# Side-chain substitutions in a minibinder against ribosomal protein uL22

The surface covered by the binder comprised an exposed β-strand, the face of a neighbouring helix and a nearby patch of basic side chains. It belonged to the large ribosomal subunit protein uL22 from Spirochaetota. All structures and effects on binding were computed, and none was measured by experiment.

Target sequence: MEAKKGYKAFAKNLPMSPFKIRPIADNIRRKPYSEAIAILENLPNKGAKFLKKVIQSAAANALNQNNMLDEDSLYIKELMVDGGPIQKRMWPRSRGRADRLLKRSSHISVVVEEIGAGE

Starting sequence of the 73-residue binder: PSEEEFIELVREKVEARFSDYDIEDEGDYLLVEVRSKSGNNVLIALELEDPDDEEYYEQLEQLDEDLEEVLNQ

The predicted pose of the binder on its target:
């Protein structure tokens, strides 16, 4: 039996390029949960929305597993943005689909952990 | 399938495997949330905005694979 060191959530197949998500992730990695959420809520783009949802899911996981925790006691221990499948779309239809030749996706991995004493 | 039929097929696949799940319709994508046996939350996105029939079926096939992967974690 191993003790868990952090609380995890994963997002798969997000319909956005990792290049658009990573700069946002870099800005919130290692920050307290509440600060990270506040930063993401002030960004008007879909990448921030995705990050917010995954981070909130990890925090919910933490609160469900240990009811002595609250959101103010968590921080972003790890935040990884990976490339997901790249889909090539070649259509014989005349709908202007040439710009859909490559559809990029992203995977996000989050670990939140309890802040040490005094945080 | 129509968008409505796609959403129902997604629900059927998730319900067949998980009793505790959530599906949110975000307008341009669905977000399926399930929990692995090891206790991790997994969110799986499926596009709604502009897939044709083949793209819908590709997503359903991928969803089967992703859900089985979560069950085996």

The binder's third strand paired with the target's backbone at Phe10 and Lys12, while its first two strands faced the target helix. Each mutant was made from, and compared with, the best design so far, called the template.

## 1. Leu43→Ile/Glu47→Asp/Glu58→Ala

In the starting binder, Leu43 lay in the paired strand against target Ala11. Glu47 touched target Pro15 and formed a salt bridge with Lys103, and Glu58 formed one with target Arg89. The predicted consequence of replacing all three was enhanced binding, and this mutant became the template.

Ile43 kept the strand pairing and also reached target Lys53 and Val54. Asp47 bridged target Arg89 and Lys103, whereas Ala58 made no lasting contact. Isoleucine, being β-branched, suits a strand and may have fitted better against the target helix, but its contribution was not isolated.

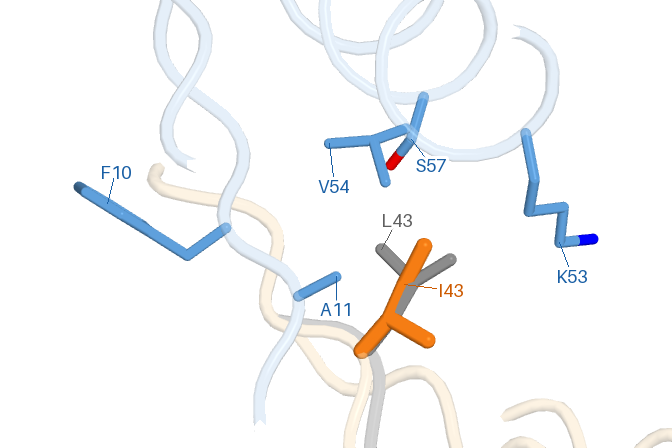
Leu43→Ile, with the old side chain in gray, the new one in orange and target Phe10, Ala11, Lys53, Val54 and Ser57 in blue. The close-ups each come from a single predicted structure, whose polar contacts are dashed; some don't hold up in repeat predictions, and the text doesn't count them.

## 2. Ile43→Leu/Ala45→Asp

Binder Ile43 touched target Ala11, Lys53 and Val54, and Ala45 rested on target Leu14. According to the model, these substitutions likely diminished binding severely.

No reliable binding arrangement emerged. Since the starting design had accommodated Leu43, suspicion fell on Asp45, which would have pressed a charge against a hydrophobic side chain.

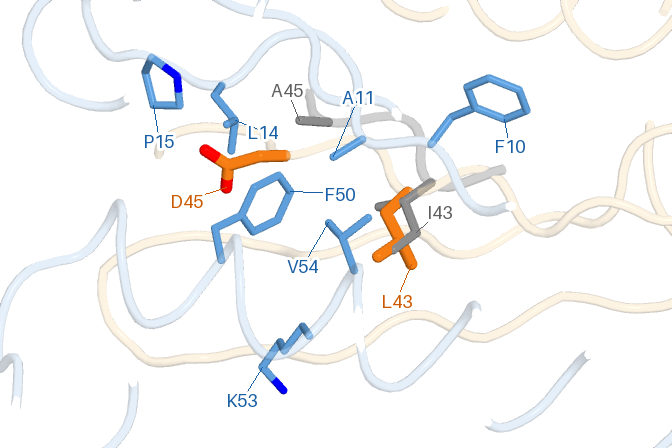
Ile43→Leu/Ala45→Asp, with target Ala11, Leu14, Lys53 and Val54.

## 3. Glu24→Asp/Ile43→Val/Pro51→Thr

Binder Glu24 formed a salt bridge with target Lys53, against which Ile43 also packed, while Pro51 grazed target Arg89. The mutant's affinity was estimated to be lower than the template's.

Asp24 scarcely reached target Lys53, Val43 lost both Lys53 and Val54, and Thr51 only brushed target Lys103. The shortened side chains at 24 and 43 probably both loosened the hold on the target helix.

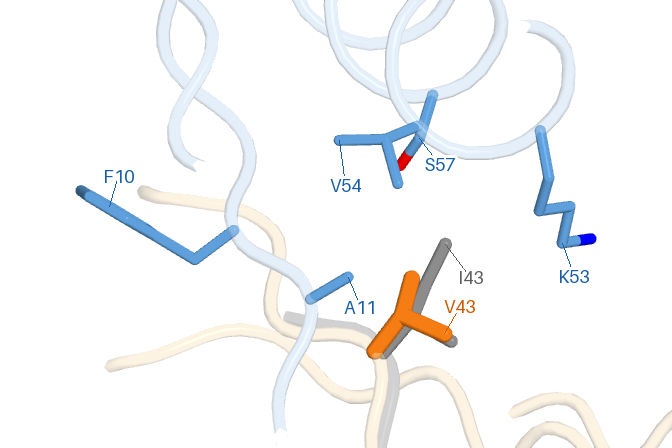
Ile43→Val, with target Ala11, Lys53 and Val54.

## 4. Leu31→Gln/Asn40→Ile/Ala45→Val

Binder Leu31 lay against target Lys53, Asn40 against Lys8 and Phe10, and Ala45 against Leu14. Carrying the three substitutions, the binder was expected to attach much less firmly.

The new residues kept those partners, and Val45 added target Pro15. However, binder Gly39 and Asn41 lost backbone hydrogen bonds to target Gln65 and Lys8, respectively. Extra bulk at 45 may have shifted the strand, although the other substitutions could equally have contributed.

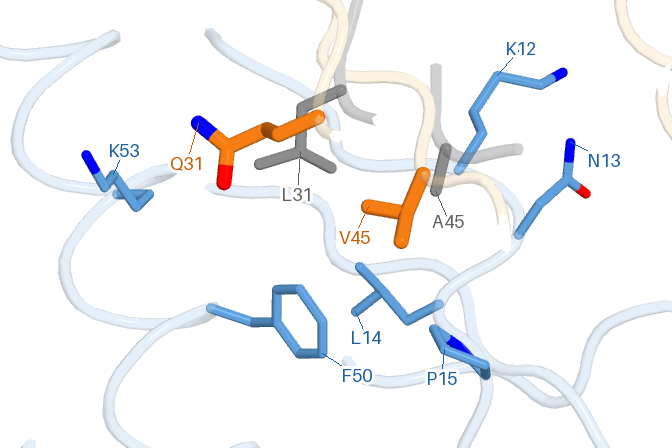
Ala45→Val and Leu31→Gln, with target Leu14, Pro15, Phe50 and Lys53.

## 5. Tyr29→Arg/Ser38→Pro/Asp47→Ile

Binder Tyr29 packed on target Pro15 and Phe50, Ser38 had no persistent partner, and Asp47 bridged target Arg89 and Lys103. What followed their replacement was a large predicted impairment of binding.

The model found no dependable placement for the binder. Adding a positive charge and removing a negative one plausibly suited this basic surface poorly, and the proline may also have distorted the binder's backbone.

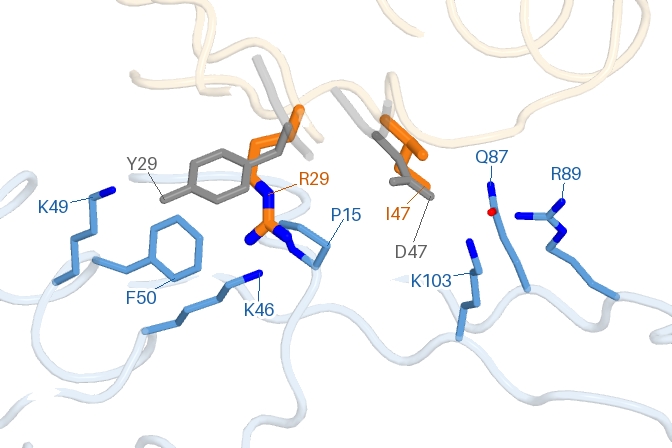
Tyr29→Arg and Asp47→Ile, with target Pro15, Phe50, Arg89 and Lys103.

## 6. Leu31→Trp

Leu31, in the binder's second strand, packed on target Lys53. The model indicated that tryptophan here likely weakened binding.

The indole additionally reached target Leu14 and Phe50, but binder Tyr29 lost target Pro15, and binder Glu26 lost its salt bridge to target Lys49. The large ring apparently gained its contacts by displacing its neighbours.

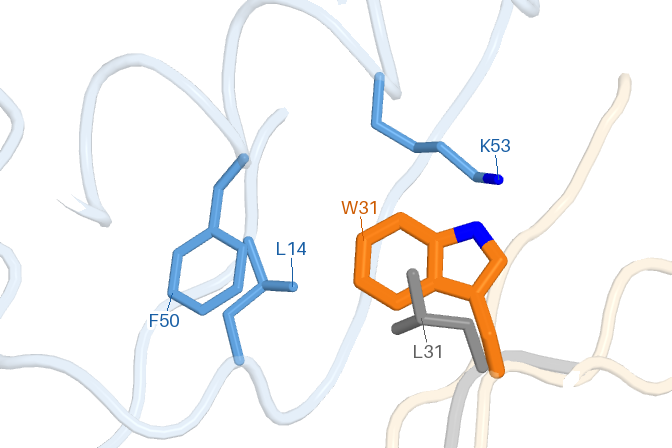
Leu31→Trp, with target Leu14, Phe50 and Lys53.

## 7. Asn41→Pro

Binder Asn41 made backbone hydrogen bonds with target Lys8 and Phe10, packed on Ala9 and Asn61, and hydrogen-bonded to Ser57. The proline mutant's estimated affinity was higher than the template's, and the substitution was carried forward.

Having no backbone NH, Pro41 gave up the bond to target Lys8, but it kept the one to Phe10 and packed against Ala9, Ser57 and Asn61. Binder Asn40 gained a hydrogen bond to target Asn61 as Gly39 lost its own. A snug, rigid ring probably outweighed the lost polar interactions.

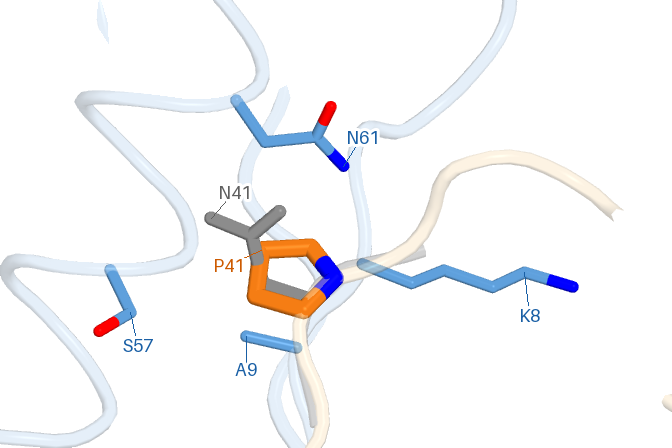
Asn41→Pro, with target Lys8, Ala9, Ser57 and Asn61.

## 8. Gln62→Glu

Gln62, in the binder's second helix, made only glancing contact with target Asn13 and Pro85. With glutamate there, the binder was predicted to attach less firmly.

Glu62 merely brushed target Gln87, and binder Asp66 no longer packed on target Lys12. The added charge found no salt-bridge partner, but the contacts offered no clear explanation.

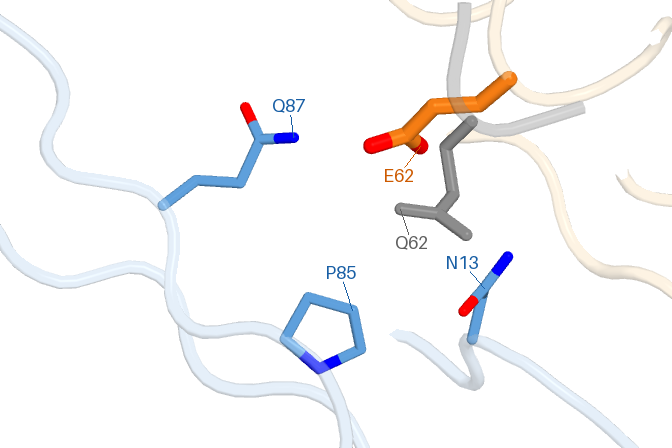
Gln62→Glu, with target Asn13, Pro85 and Gln87.

## 9. Asp28→Glu/Asn40→Trp

Binder Asp28 formed a salt bridge with target Lys46, and Asn40 hydrogen-bonded to target Asn61. The computed result of changing both was impaired binding.

Glu28 preserved the salt bridge. Trp40 packed on target Lys8 and Phe10, leaving Asn61 to bond with binder Arg35. The loss of the small polar residue at 40 seemed the likelier cause, though it was not tested alone.

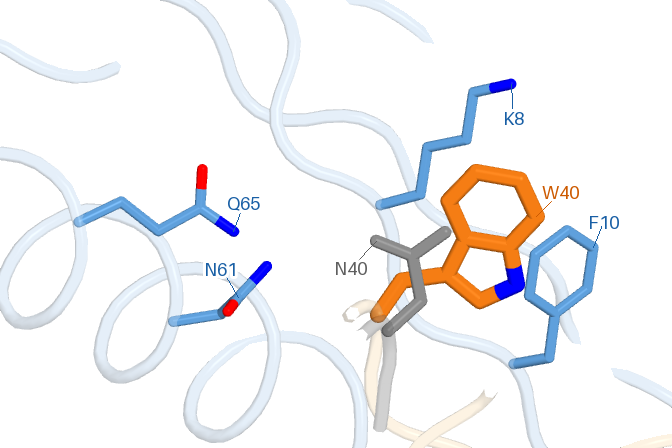
Asn40→Trp, with target Lys8, Phe10 and Asn61.

## 10. Asp47→Tyr

Binder Asp47 touched target Pro15 and formed a salt bridge with Lys103. In the model, tyrosine at this position likely diminished binding.

Tyr47 packed on both residues but could not pair with the lysine's charge, and binder Asp50 lost its backbone hydrogen bond to target Arg89. This basic patch appeared to prefer a carboxylate to a ring.

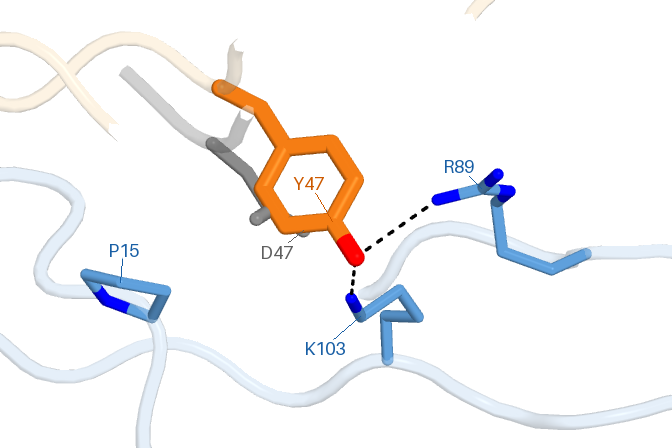
Asp47→Tyr, with target Pro15, Arg89 and Lys103.

## 11. Ile43→Arg

Binder Ile43 sat among target Ala11, Lys53 and Val54. The arginine mutant's affinity was estimated to be far below the template's.

Arg43 retained the strand pairing and hydrogen-bonded to target Ser57, but lost the packing on Lys53 and Val54. One likely reason was the cost of placing a long, positive side chain in a largely nonpolar site beside a lysine.

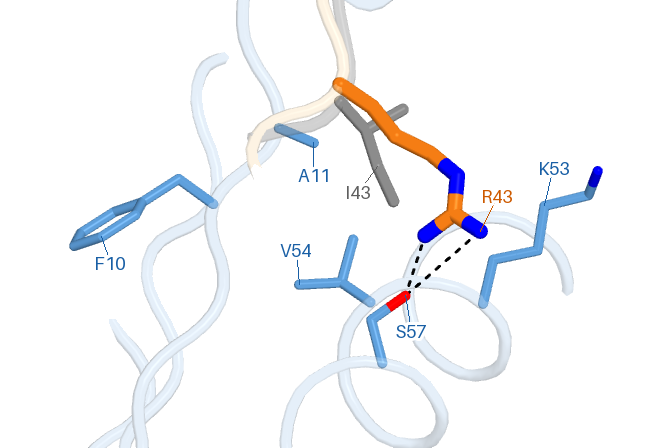
Ile43→Arg, with target Ala11, Lys53, Val54 and Ser57.

## 12. Pro41→Gln/Glu55→Tyr

Binder Pro41 packed on target Ala9, Ser57 and Asn61, and Glu55 formed salt bridges with target Arg89 and Lys103. Bearing both substitutions, the binder was expected to hold the target much less firmly.

Gln41 lost target Ser57, while Tyr55 traded its salt bridges for packing on target Gln87, Arg89 and Lys103. Either change could have been costly, even though binder Asp50 gained a salt bridge to target Arg89.

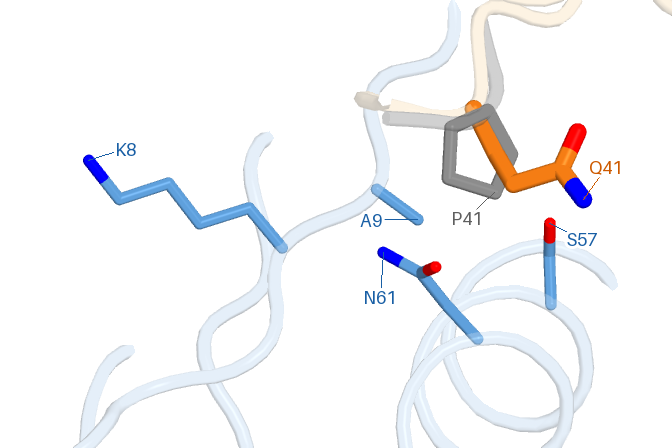
Pro41→Gln, with target Ala9, Ser57 and Asn61.

## 13. Leu31→Phe/Asn40→Tyr

Binder Leu31 touched target Lys53, and Asn40 hydrogen-bonded to target Asn61. Making both aromatic led to a severe predicted impairment.

Phe31 added target Phe50, and Tyr40 exchanged the hydrogen bond for packing on target Lys8 and Phe10. Together with mutants 6 and 9, this suggested that large rings fitted these positions poorly despite their extra contacts.

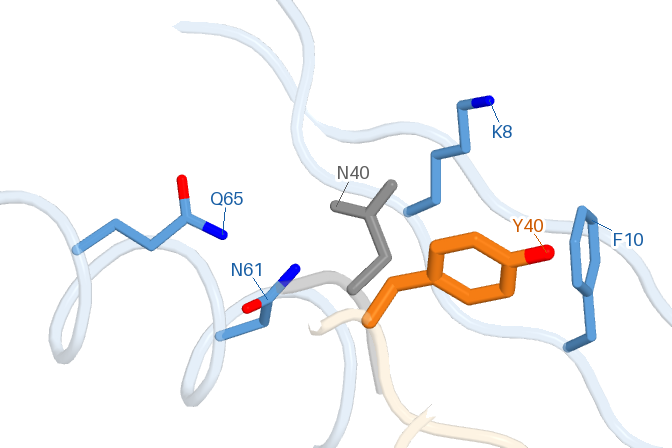
Asn40→Tyr, with target Lys8, Phe10 and Asn61.

## 14. Pro41→Ala

The ring of binder Pro41 lay against target Ala9, Ser57 and Asn61. By the model's account, alanine likely reduced binding.

Ala41 restored the backbone hydrogen bond to target Lys8 but no longer packed on Ser57 or Asn61, and binder Asn40 lost its bond to target Asn61. This supported the inference that proline's shape mattered more than complete strand pairing.

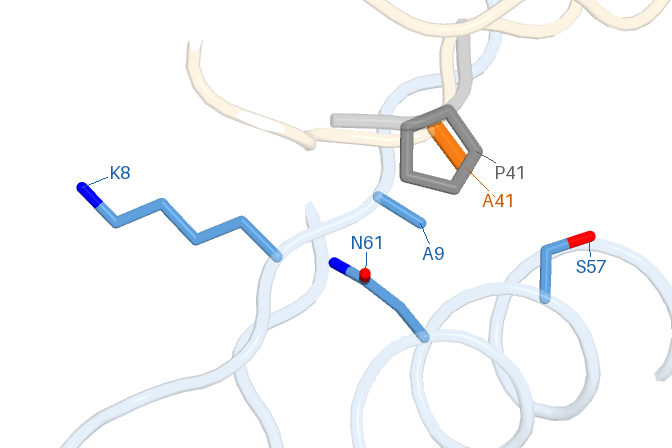
Pro41→Ala, with target Lys8, Ala9, Ser57 and Asn61.

## 15. Asp66→Asn

Binder Asp66 formed a salt bridge with target Lys12 and a hydrogen bond with Asn13. The mutant's estimated affinity was close to that of the template, which was retained.

Asn66 kept the hydrogen bond, but both it and binder Glu69 lacked a salt bridge to target Lys12. These ion pairs presumably contributed little, perhaps because water competed for them.

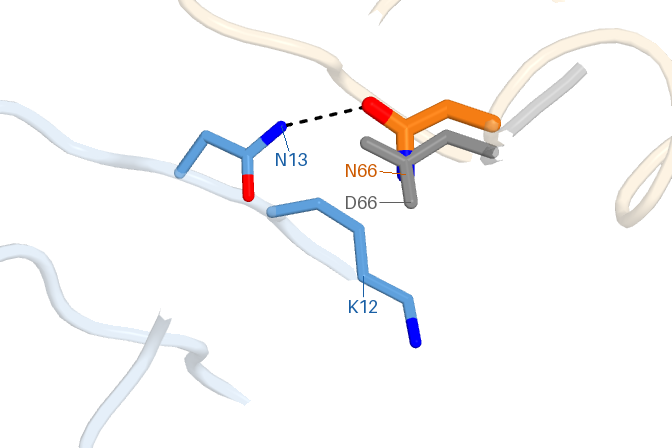
Asp66→Asn, with target Lys12 and Asn13.

## 16. Ala45→Gly/Leu46→Phe

Binder Ala45 paired with the backbone of target Lys12 and touched Leu14, whereas Leu46 had no regular target partner. Carrying these substitutions, the binder was predicted to attach more firmly, and the mutant became the template.

Gly45 kept the backbone bond but lost target Leu14, and Phe46 only skimmed target Asn13 and Pro15. The contacts did not explain the gain. Glycine may have let the strands settle closer, or phenylalanine may have improved the binder's own packing.

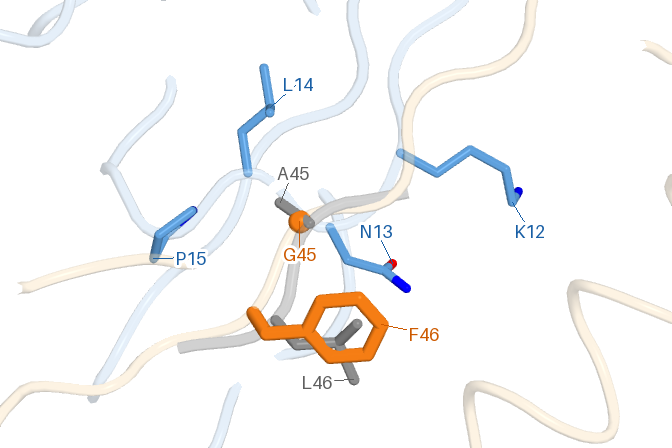
Ala45→Gly/Leu46→Phe, with target Lys12, Asn13, Leu14 and Pro15.

## 17. Ile44→Tyr

Binder Ile44 lightly touched target Lys12 and Asn13. Its replacement had no net effect on computed binding, and the template stood.

Tyr44 packed on target Lys12, which lost its packing with binder Asp66 and its salt bridge with binder Glu69. The gain and losses may have cancelled.

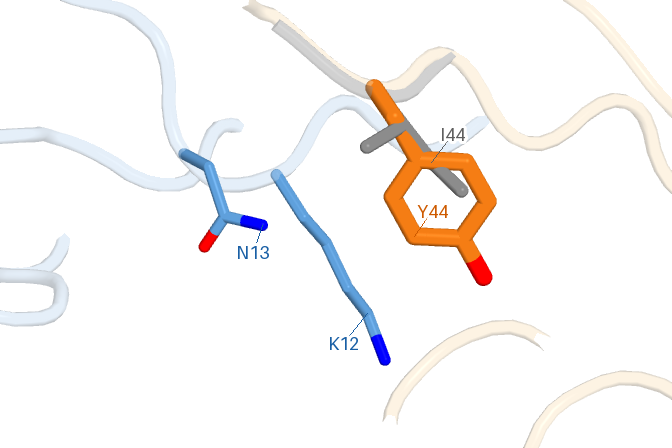
Ile44→Tyr, with target Lys12 and Asn13.

## 18. Asp52→Thr

Asp52, in a binder loop, by now only grazed target Arg89. The model suggested that threonine likely left binding much the same, and it was not adopted.

Thr52 made equally slight contact, so the charge here was probably dispensable.

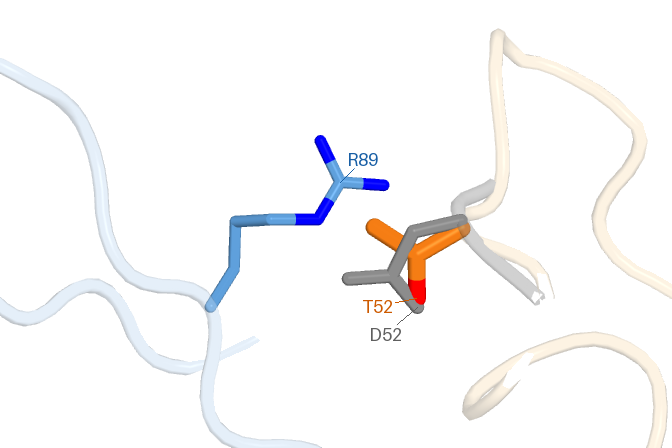
Asp52→Thr, with target Arg89.

## 19. Glu49→Asn

Binder Glu49 hydrogen-bonded through its backbone to target Lys103. The asparagine mutant's affinity was estimated to be near the template's, and the template was kept.

Asn49 made the same bond, which presumably depended little on the side chain.

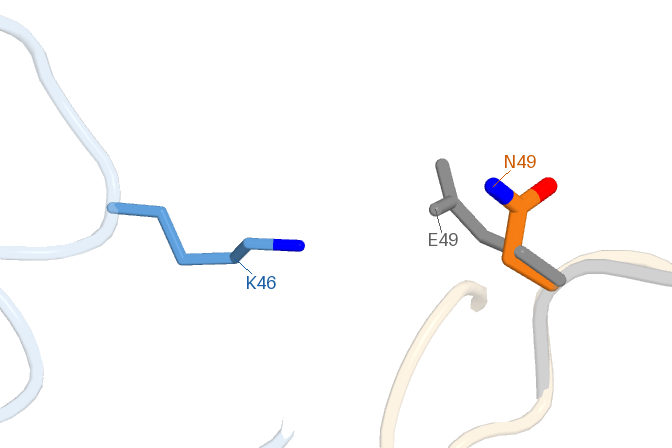
Glu49→Asn, with target Lys46.

## The resulting design

The best design overall was mutant 16, which carried Asn41→Pro/Leu43→Ile/Ala45→Gly/Leu46→Phe/Glu47→Asp/Glu58→Ala. Its interface was modelled with confidence, and its predicted binding was far better than that of the starting design.

Final sequence: PSEEEFIELVREKVEARFSDYDIEDEGDYLLVEVRSKSGNPVIIGFDLEDPDDEEYYAQLEQLDEDLEEVLNQ

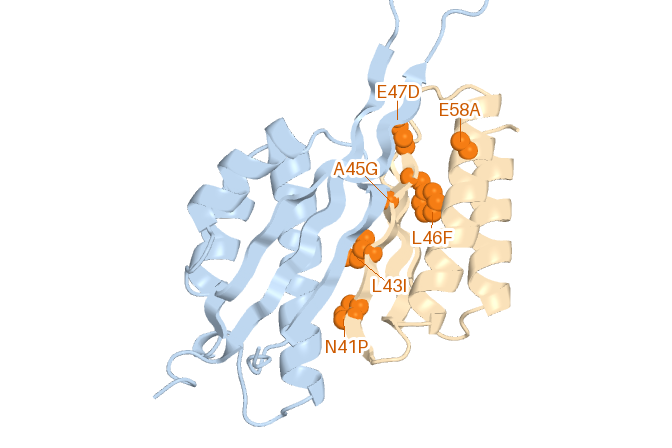
The final complex, with the target in pale blue, the binder in pale orange and side chains that differ from the start as orange spheres.

## What the target asked of a binder

The predictions favored a strand paired with target Phe10 and Lys12 and fitted with compact side chains. On the binder, this meant proline at 41 against target Ala9, Ser57 and Asn61, isoleucine at 43 against target Ala11, Lys53 and Val54, and very little bulk at 45, where glycine was accompanied by Phe46. Binder Asn40, Leu31 and Tyr29 flanked this core in the best design.

Around it, the predictions favored acidic residues within reach of basic partners, notably binder Asp47 and, less certainly, Glu55 at the target's Arg89 and Lys103 patch, and Glu24 at target Lys53. Binder positions 44, 49, 52 and 66 tolerated the substitutions tried. The features to avoid, some inferred only from combined substitutions, were large rings at binder positions 31, 40 and 47, charge at 43 or 45, and glutamate at 62.